User: The target is a DinB-like domain-containing protein from Chloroflexota: MNAAQFFDHWNVVWRDLMRAVALLRDEHLTFRPAANYPRTVGDILDHIADLEAGWIHYVVLRRLPDWPQPQITRPVTLEAHRARLNQVHKETMAYLAALPVEDFNRIVQVPGDGTPKLGWILWHVFEQQIHHRGELFLSLSLLGLEHPEIDRPS

The starting minibinder is: MSIILRPKGAKTKEEKKKIIENNLESLVEFGEEEPEINPVYPIYDENNEPVVRIELWDMPSGHKKKVLEKIAKELEKEFGKYFEISIE

The predicted pose of the binder on its target:
């Protein structure tokens, strides 16, 4: 069994995330869910991509020189956000397809931090995408838009 | 780990809440300029006293600590008059 087979449900989580993104428009990127919440819909989308890139492509794979740093200049179009999300995730899925599940017990050295198991890192990224997808679904509701149903298998 | 801001110079919960209310817009504006900050919000601490909590997006804990220390120093410059600032 490889990691992509183990995390087969990640395809459903990703599908529903991308369906939610498809319901947004460029003008929604500056929407803030609440007055005392300094982050926008665009910030949430950036973080979803940054989180996956940081844990997988920086910490695990060492393909990036550092943890992704949020920039003042941000993608200003929904299509730019969608393209980045899909590129980061495509690279992750390619890695998982080549990863045997026996490697989940491998210790990973996190720069300036502890030594978690690889399986924990993968599960952590998966959980965080579900968490932030929930924030995006709430934002869609607050904007008066629909969001995908999550009661169906893939 | 998060930053906690505790109102200074107030004795009652109502006075502490007023200090928070008077500074909340400025604290949110500060958070807008610090992209690692996720929420900035008033809560009650473990002693049921009004505080402001500033959290960060998920990141490795060693990196998070460095970012929190940087942010706490900047908060002290702008808000240290009104709040005691700590990382907890």
């Amino acid at each position: 069994m490889n990691a992509a087979q183990f995390f087969d449900h990640w395809n459903v989580v990703w599908r529903d995330l991308m369906r939610a993104v498809a319901l947004l428009r460029d003008e929604h990127l500056t929407f803030r869910p609440a007055a005392n919440y300094p982050r926008t819909v665009g910030d949430i989308l950036d973080h979803i991509a940054d989180l996956e890139a940081g844990w997988i492509h920086y910490v695990v794979l060492r393909r990036l020189p550092d943890w992704p740093q949020p920039q003042i200049t941000r993608p200003v179009t929904l299509e730019a956000h969608r393209a980045r999300l899909n590129q980061v995730h495509k690279e992750t899925m390619a890695y998982l397809a080549a990863l045997p599940v026996e490697d989940f017990n491998r210790i990973v050295q996190v720069p300036g931090d502890g030594t978690p198991k690889l399986g924990w890192i993968l599960w952590h990224v998966f959980e965080q995408q579900i968490h932030h997808r929930g924030e995006l679904f709430l934002s869609l509701s607050l904007l008066g838009l629909e969001h995908p149903e999550i009661d169906r298998p893939s | 780990m998060s930053i906690i801001l505790r109102p200074k110079g107030a004795k009652t919960k109502e006075e502490k809440k007023k200090i928070i209310e008077n500074n909340l817009e400025s604290l949110v504006e500060f958070g807008e300029e610090e992209p690692e900050i996720n929420p900035v919000y008033p809560i009650y601490d473990e002693n049921n006293e009004p505080v402001v909590r500033i959290e960060l997006w998920d990141m490795p804990s060693g990196h998070k600590k460095k970012v929190l220390e940087k942010i706490a120093k900047e908060l002290e410059k702008e808000f240290g008059k009104y709040f005691e600032i700590s990382i907890e």

Where do they meet?

Model: The site combines target helix residues, including H47, W55, H124 and H132, with loops carrying Y37, P38, R39, W67 and D113. The binder meets it with residues around 28 to 40 and 57 to 62. All structures here are modeled, so every effect on binding is a prediction, not a measurement.

User: Binder W57, in a loop, rests against target R39, D43, I44, H47 and H132. Does W57->M bind more tightly or more loosely?

Model: Far more loosely, by prediction. No reliable bound arrangement emerges. Methionine probably cannot replace the broad, flat indole ring.

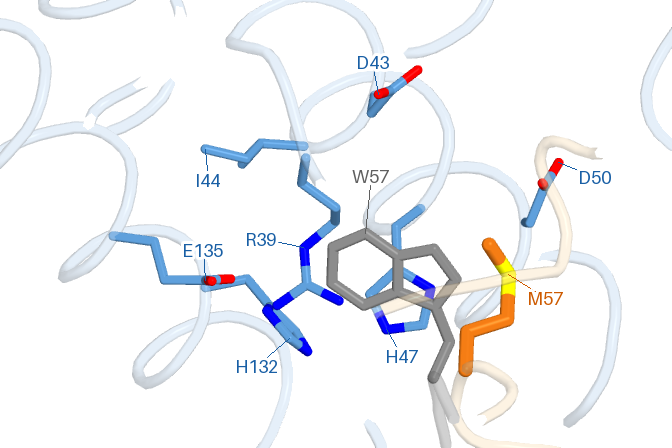
W57->M near target R39, H47 and H132, with the old side chain gray, the new one orange and target residues blue. Only one of the repeated predictions is pictured each time, with dashes for its possible hydrogen bonds; a bond that most other predictions lack is treated as absent in the text.

User: Say whether W57->Y, among those same neighbors, raises binding.

Model: It doesn't; predicted binding falls sharply, again without a dependable complex. Being aromatic seems insufficient, so tryptophan's size and shape likely matter.

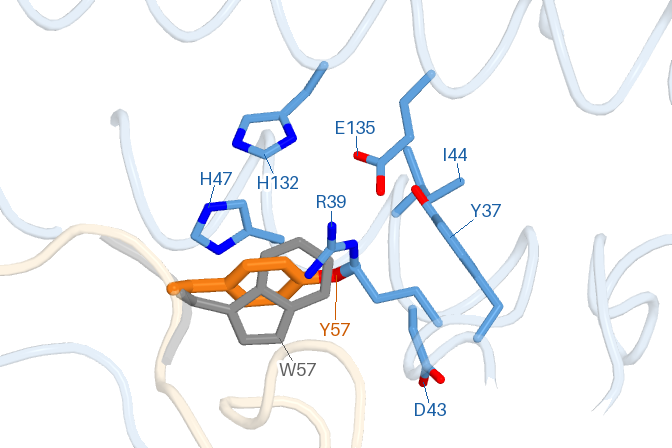
W57->Y near target R39, I44 and H132.

User: Binder H63, in the second helix, only grazes target W67 and Q69. True or false: H63->R changes binding very little.

Model: False; predicted binding improves, making this the best design so far. Arginine lies against W67, forms a salt bridge with target D66 and hydrogen-bonds to Q69. Its longer reach probably engages surface that histidine hardly meets.

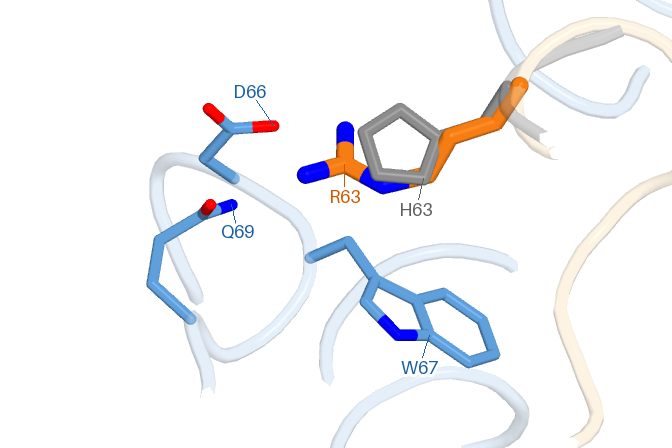
H63->R beside target D66, W67 and Q69.

User: With R63 in place, binder W57 touches target R39, I44, H47 and H132. Is W57->Y now an improvement or a regression?

Model: A large predicted regression, with no trustworthy placement of the binder. R63 apparently cannot compensate for the missing tryptophan.

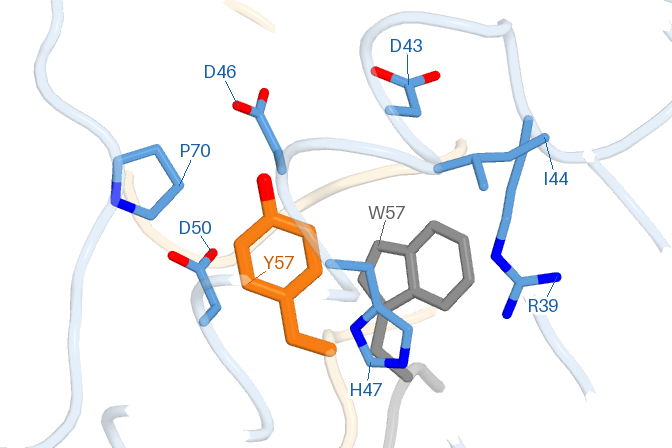
W57->Y near target R39, I44 and H47.

User: Binder E32, in the first helix, touches target P38, forms a salt bridge with target R32 and hydrogen-bonds through its backbone to target R39. Is E32->M tighter or looser?

Model: Tighter in the model, so H63->R + E32->M becomes the best design so far. The salt bridge goes, but the backbone bond and packing against R32 and P38 remain. A flexible, nonpolar chain may suit the proline ring and arginine's hydrocarbon stem better than a charge does.

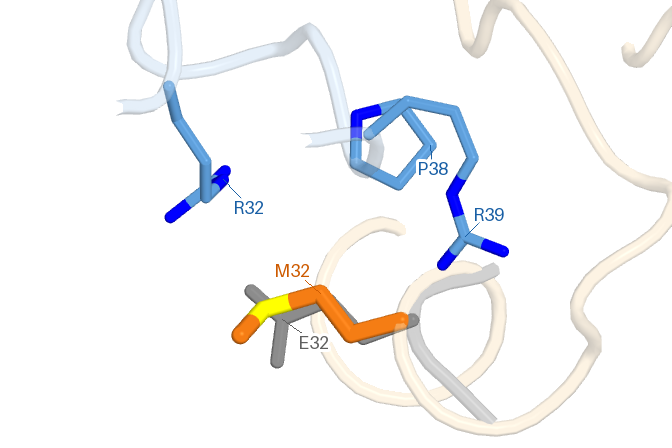
E32->M beside target R32, P38 and R39.

User: Binder P60, in a loop, nestles against target W55, W67, V110 and D113. Does P60->K raise binding?

Model: It doesn't; computed binding drops steeply, and the binder finds no convincing position. A long, charged lysine likely fits poorly among these mostly nonpolar neighbors, and it lacks proline's rigidity.

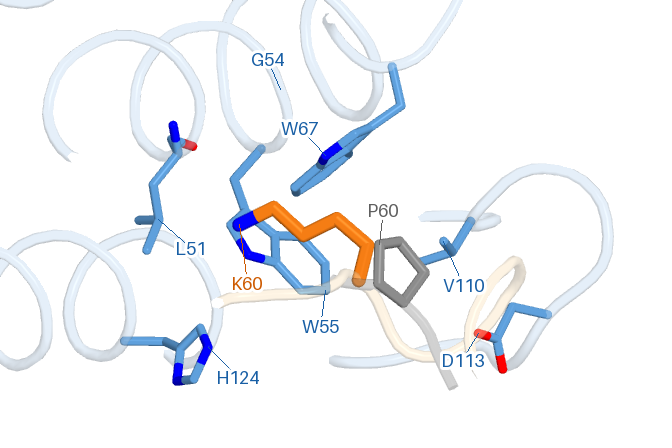
P60->K, laid onto the earlier design's pose, near target W55, W67, V110 and D113.

User: Binder M59, in the same loop, leans on target W67. True or false: M59->V makes little difference.

Model: False; predicted binding deteriorates greatly, leaving no reliable complex. Short, branched valine may fail to reach W67 or may distort the loop.

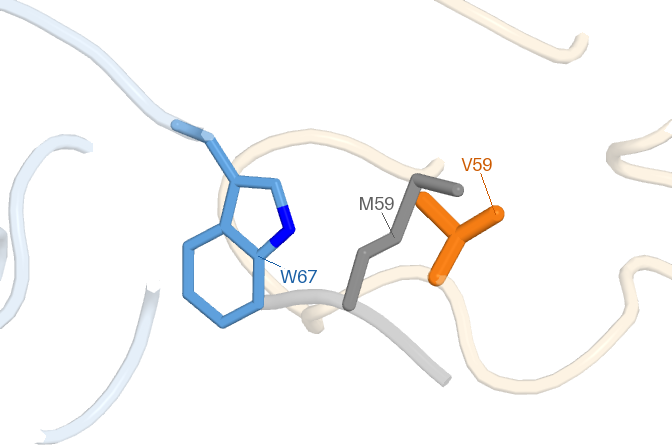
M59->V beside target W67.

User: Binder N38, on a strand, hydrogen-bonds to target Y37 and touches both it and R39. Is N38->P an improvement or a regression?

Model: A predicted regression. The proline only brushes target P38 and R39. Binder I37 and P39 gain some packing, but binder G31, M32 and P35 all lose their backbone bonds to R39. Proline cannot donate a hydrogen bond, and its ring probably shifts the surrounding backbone.

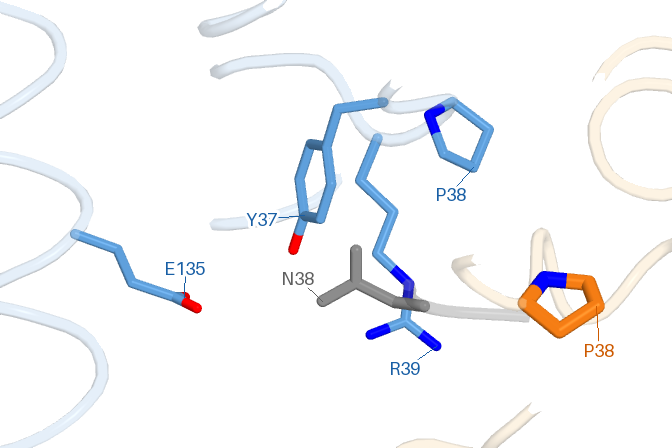
N38->P near target Y37, P38 and R39.

User: Back at binder P60, against target W55, W67, V110 and D113, is P60->D tighter or looser?

Model: Much looser, by prediction, with no credible bound arrangement. Aspartate may be repelled by D113, but since lysine also fares badly, losing proline's shape is the likelier common cause.

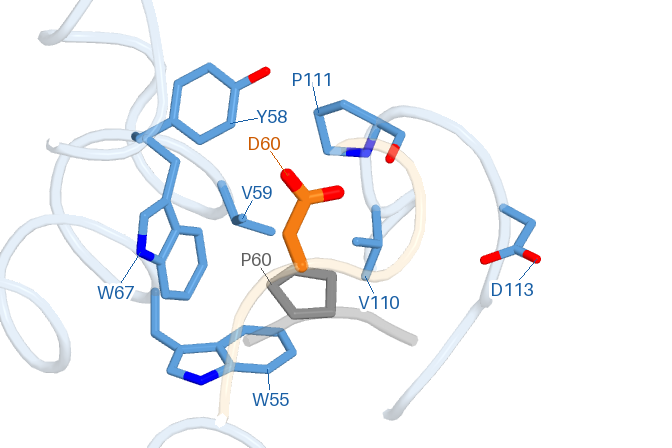
P60->D near target W55, W67 and D113.

User: Binder P39, on the strand, sits against target Y37. Say whether P39->N raises binding.

Model: It does in the model, and it joins R63 and M32 in the best design so far. Asparagine still touches Y37, while contact with target P38 is gained by binder V28 and lost by binder V40. These small shifts don't clearly explain the gain, though removing proline may relax the strand.

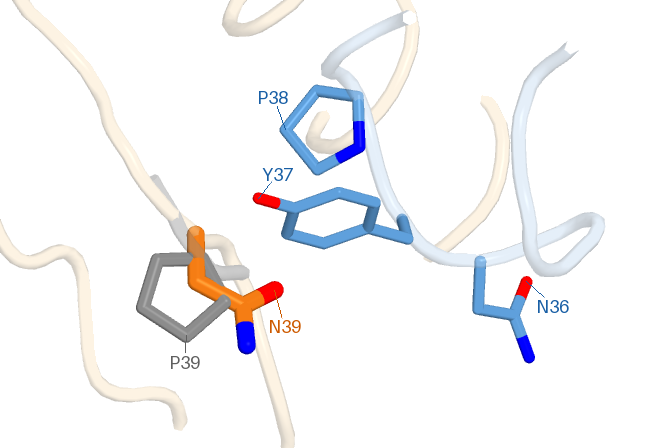
P39->N near target N36, Y37 and P38.

User: Binder E34, in a loop, hardly touches target R39. True or false: E34->Y changes binding very little.

Model: True, as predicted, so E34 stays. Tyrosine is just as marginal to R39, and probably has little to grip.

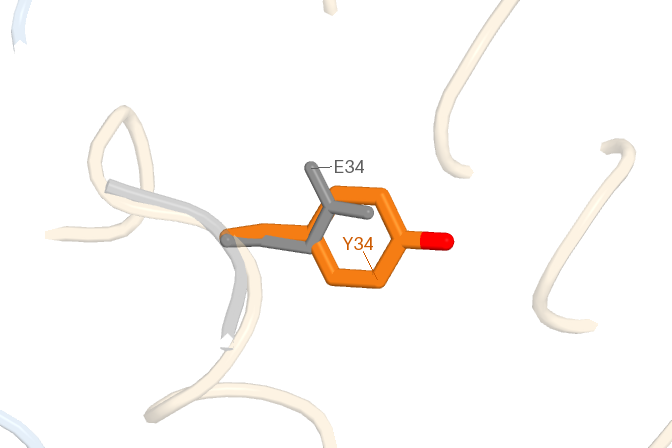
E34->Y, with no target residue close enough to draw.

User: Binder loop residue D58 touches target L51, H124 and Q128 and hydrogen-bonds to W55 and H124. Is D58->E an improvement or a regression?

Model: Neither; it is predicted to perform on par, and D58 stays. Glutamate keeps both hydrogen bonds but loses Q128. Binder P60 also leaves W55, and binder G62 loses its backbone bond to target D113. The retained carboxylate bonds may be what counts.

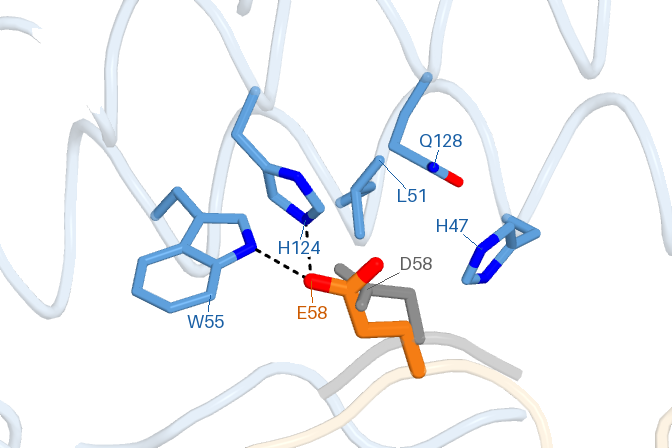
D58->E among target L51, W55, H124 and Q128.

User: Binder E33, in the first helix, just skims target R39. Is E33->D tighter or looser?

Model: Neither; modeled binding is about the same, and E33 stays. Aspartate keeps the charge and the slight contact, so the target likely sees little change.

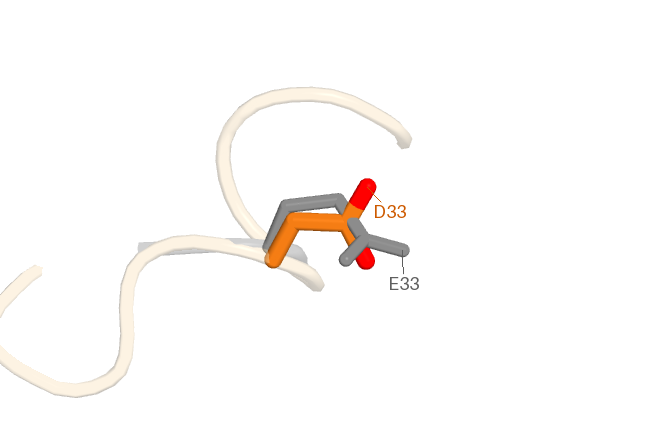
E33->D, with no target residue near enough to show.

User: Does P60->L raise binding, replacing the binder proline that meets target W55, W67, V110 and D113?

Model: It doesn't; it lowers predicted binding greatly. Leucine touches target W55, V59, W67 and V110, but not D113. Binder D58 loses Q128, G62 loses its bond to D113, and R63 loses its salt bridge with D66. Nonpolar character alone seems inadequate; compact, rigid proline probably keeps its neighbors aligned.

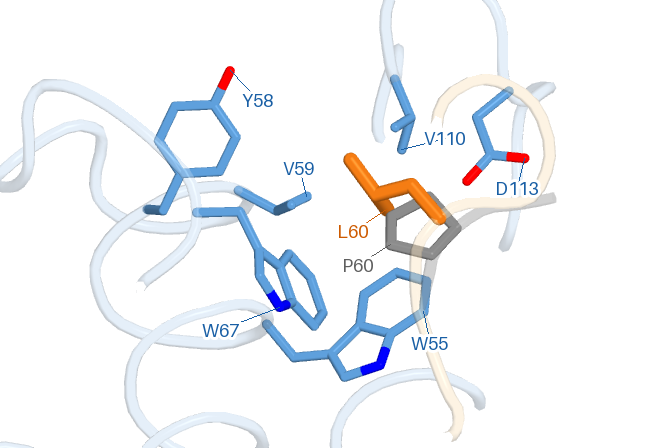
P60->L among target W55, V59, W67 and V110.

User: Binder M32 lies against target R32 and P38, with its backbone bonded to R39. True or false: M32->Y has little effect.

Model: False; computed binding deteriorates. Tyrosine keeps P38 and the backbone bond but loses target R32. Its stiff ring probably cannot follow both surfaces as methionine does.

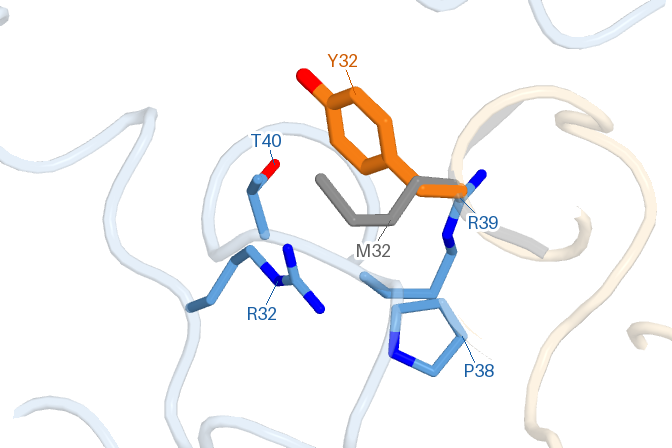
M32->Y near target R32, P38 and R39.

User: Binder R63 pairs with target D66 and rests on W67. Is R63->I an improvement or a regression?

Model: Neither; the prediction is level, so R63 stays. Isoleucine keeps W67 without the salt bridge, while binder G62 trades its bond to target D113 for one to the backbone of G112. Packing on W67, which histidine only grazes, may matter more than charge.

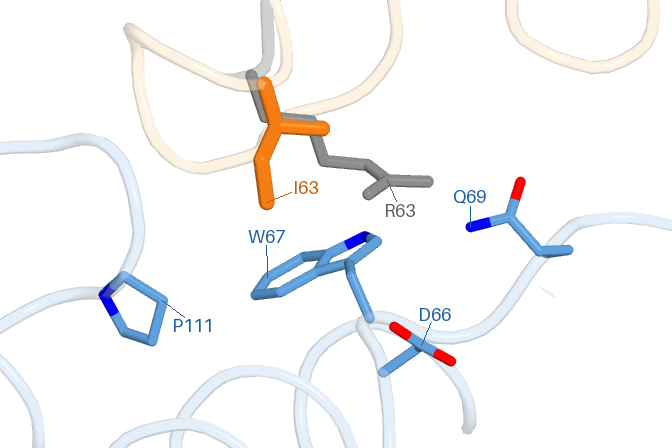
R63->I near target D66, W67 and Q69.

User: Binder L24, in the first helix, scarcely reaches target N36. Is L24->F tighter or looser?

Model: Neither; it is expected to bind about as well, and L24 stays. Phenylalanine does settle against N36, but a ring on this polar edge probably adds little.

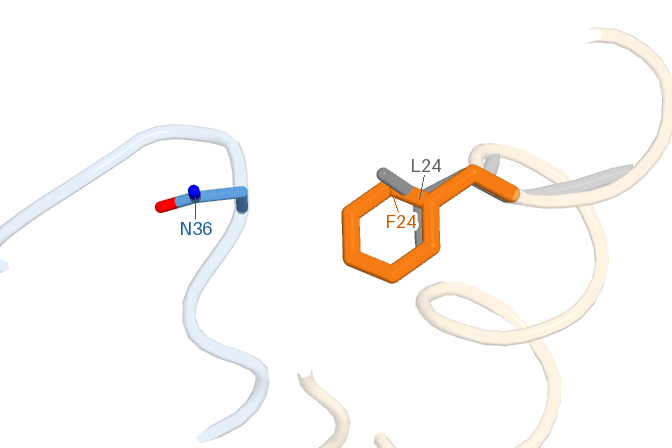
L24->F beside target N36.

User: Which design is best overall?

Model: The one with H63->R + E32->M + P39->N, predicted to bind far better than the start, with a confidently modeled interface: MSIILRPKGAKTKEEKKKIIENNLESLVEFGMEEPEINNVYPIYDENNEPVVRIELWDMPSGRKKKVLEKIAKELEKEFGKYFEISIE

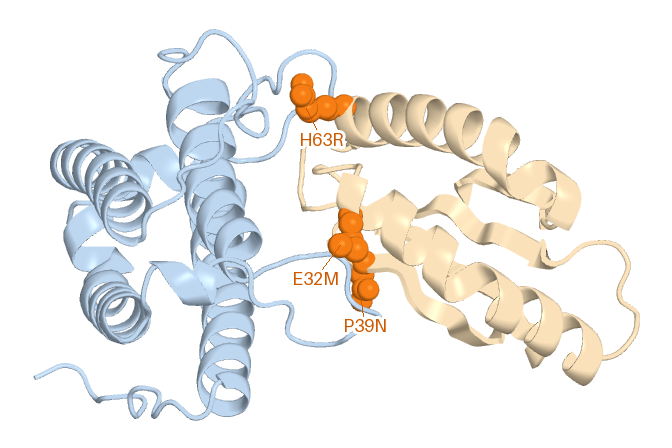
The final complex, with the target pale blue, the binder pale orange and side chains that differ from the start as orange spheres.

User: What does this target want from a binder?

Model: The predictions favor keeping the binder's 57 to 60 loop: broad W57 against target H47 and H132, an acid at 58 bonding to W55 and H124, long M59 on W67, and compact P60 between W55, W67 and V110. At binder 63 they favor a side chain that packs on W67, with arginine and isoleucine comparable.

Along the target's R32 to R39 loop, they favor flexible, nonpolar methionine at binder 32, asparagines at 38 and 39 against Y37, and intact backbone bonds to R39. The substitutions tried at binder 24, 33 and 34 make little predicted difference. They argue against smaller residues at 57, valine at 59, charge or extra bulk at 60, proline at 38 or 39, and tyrosine at 32.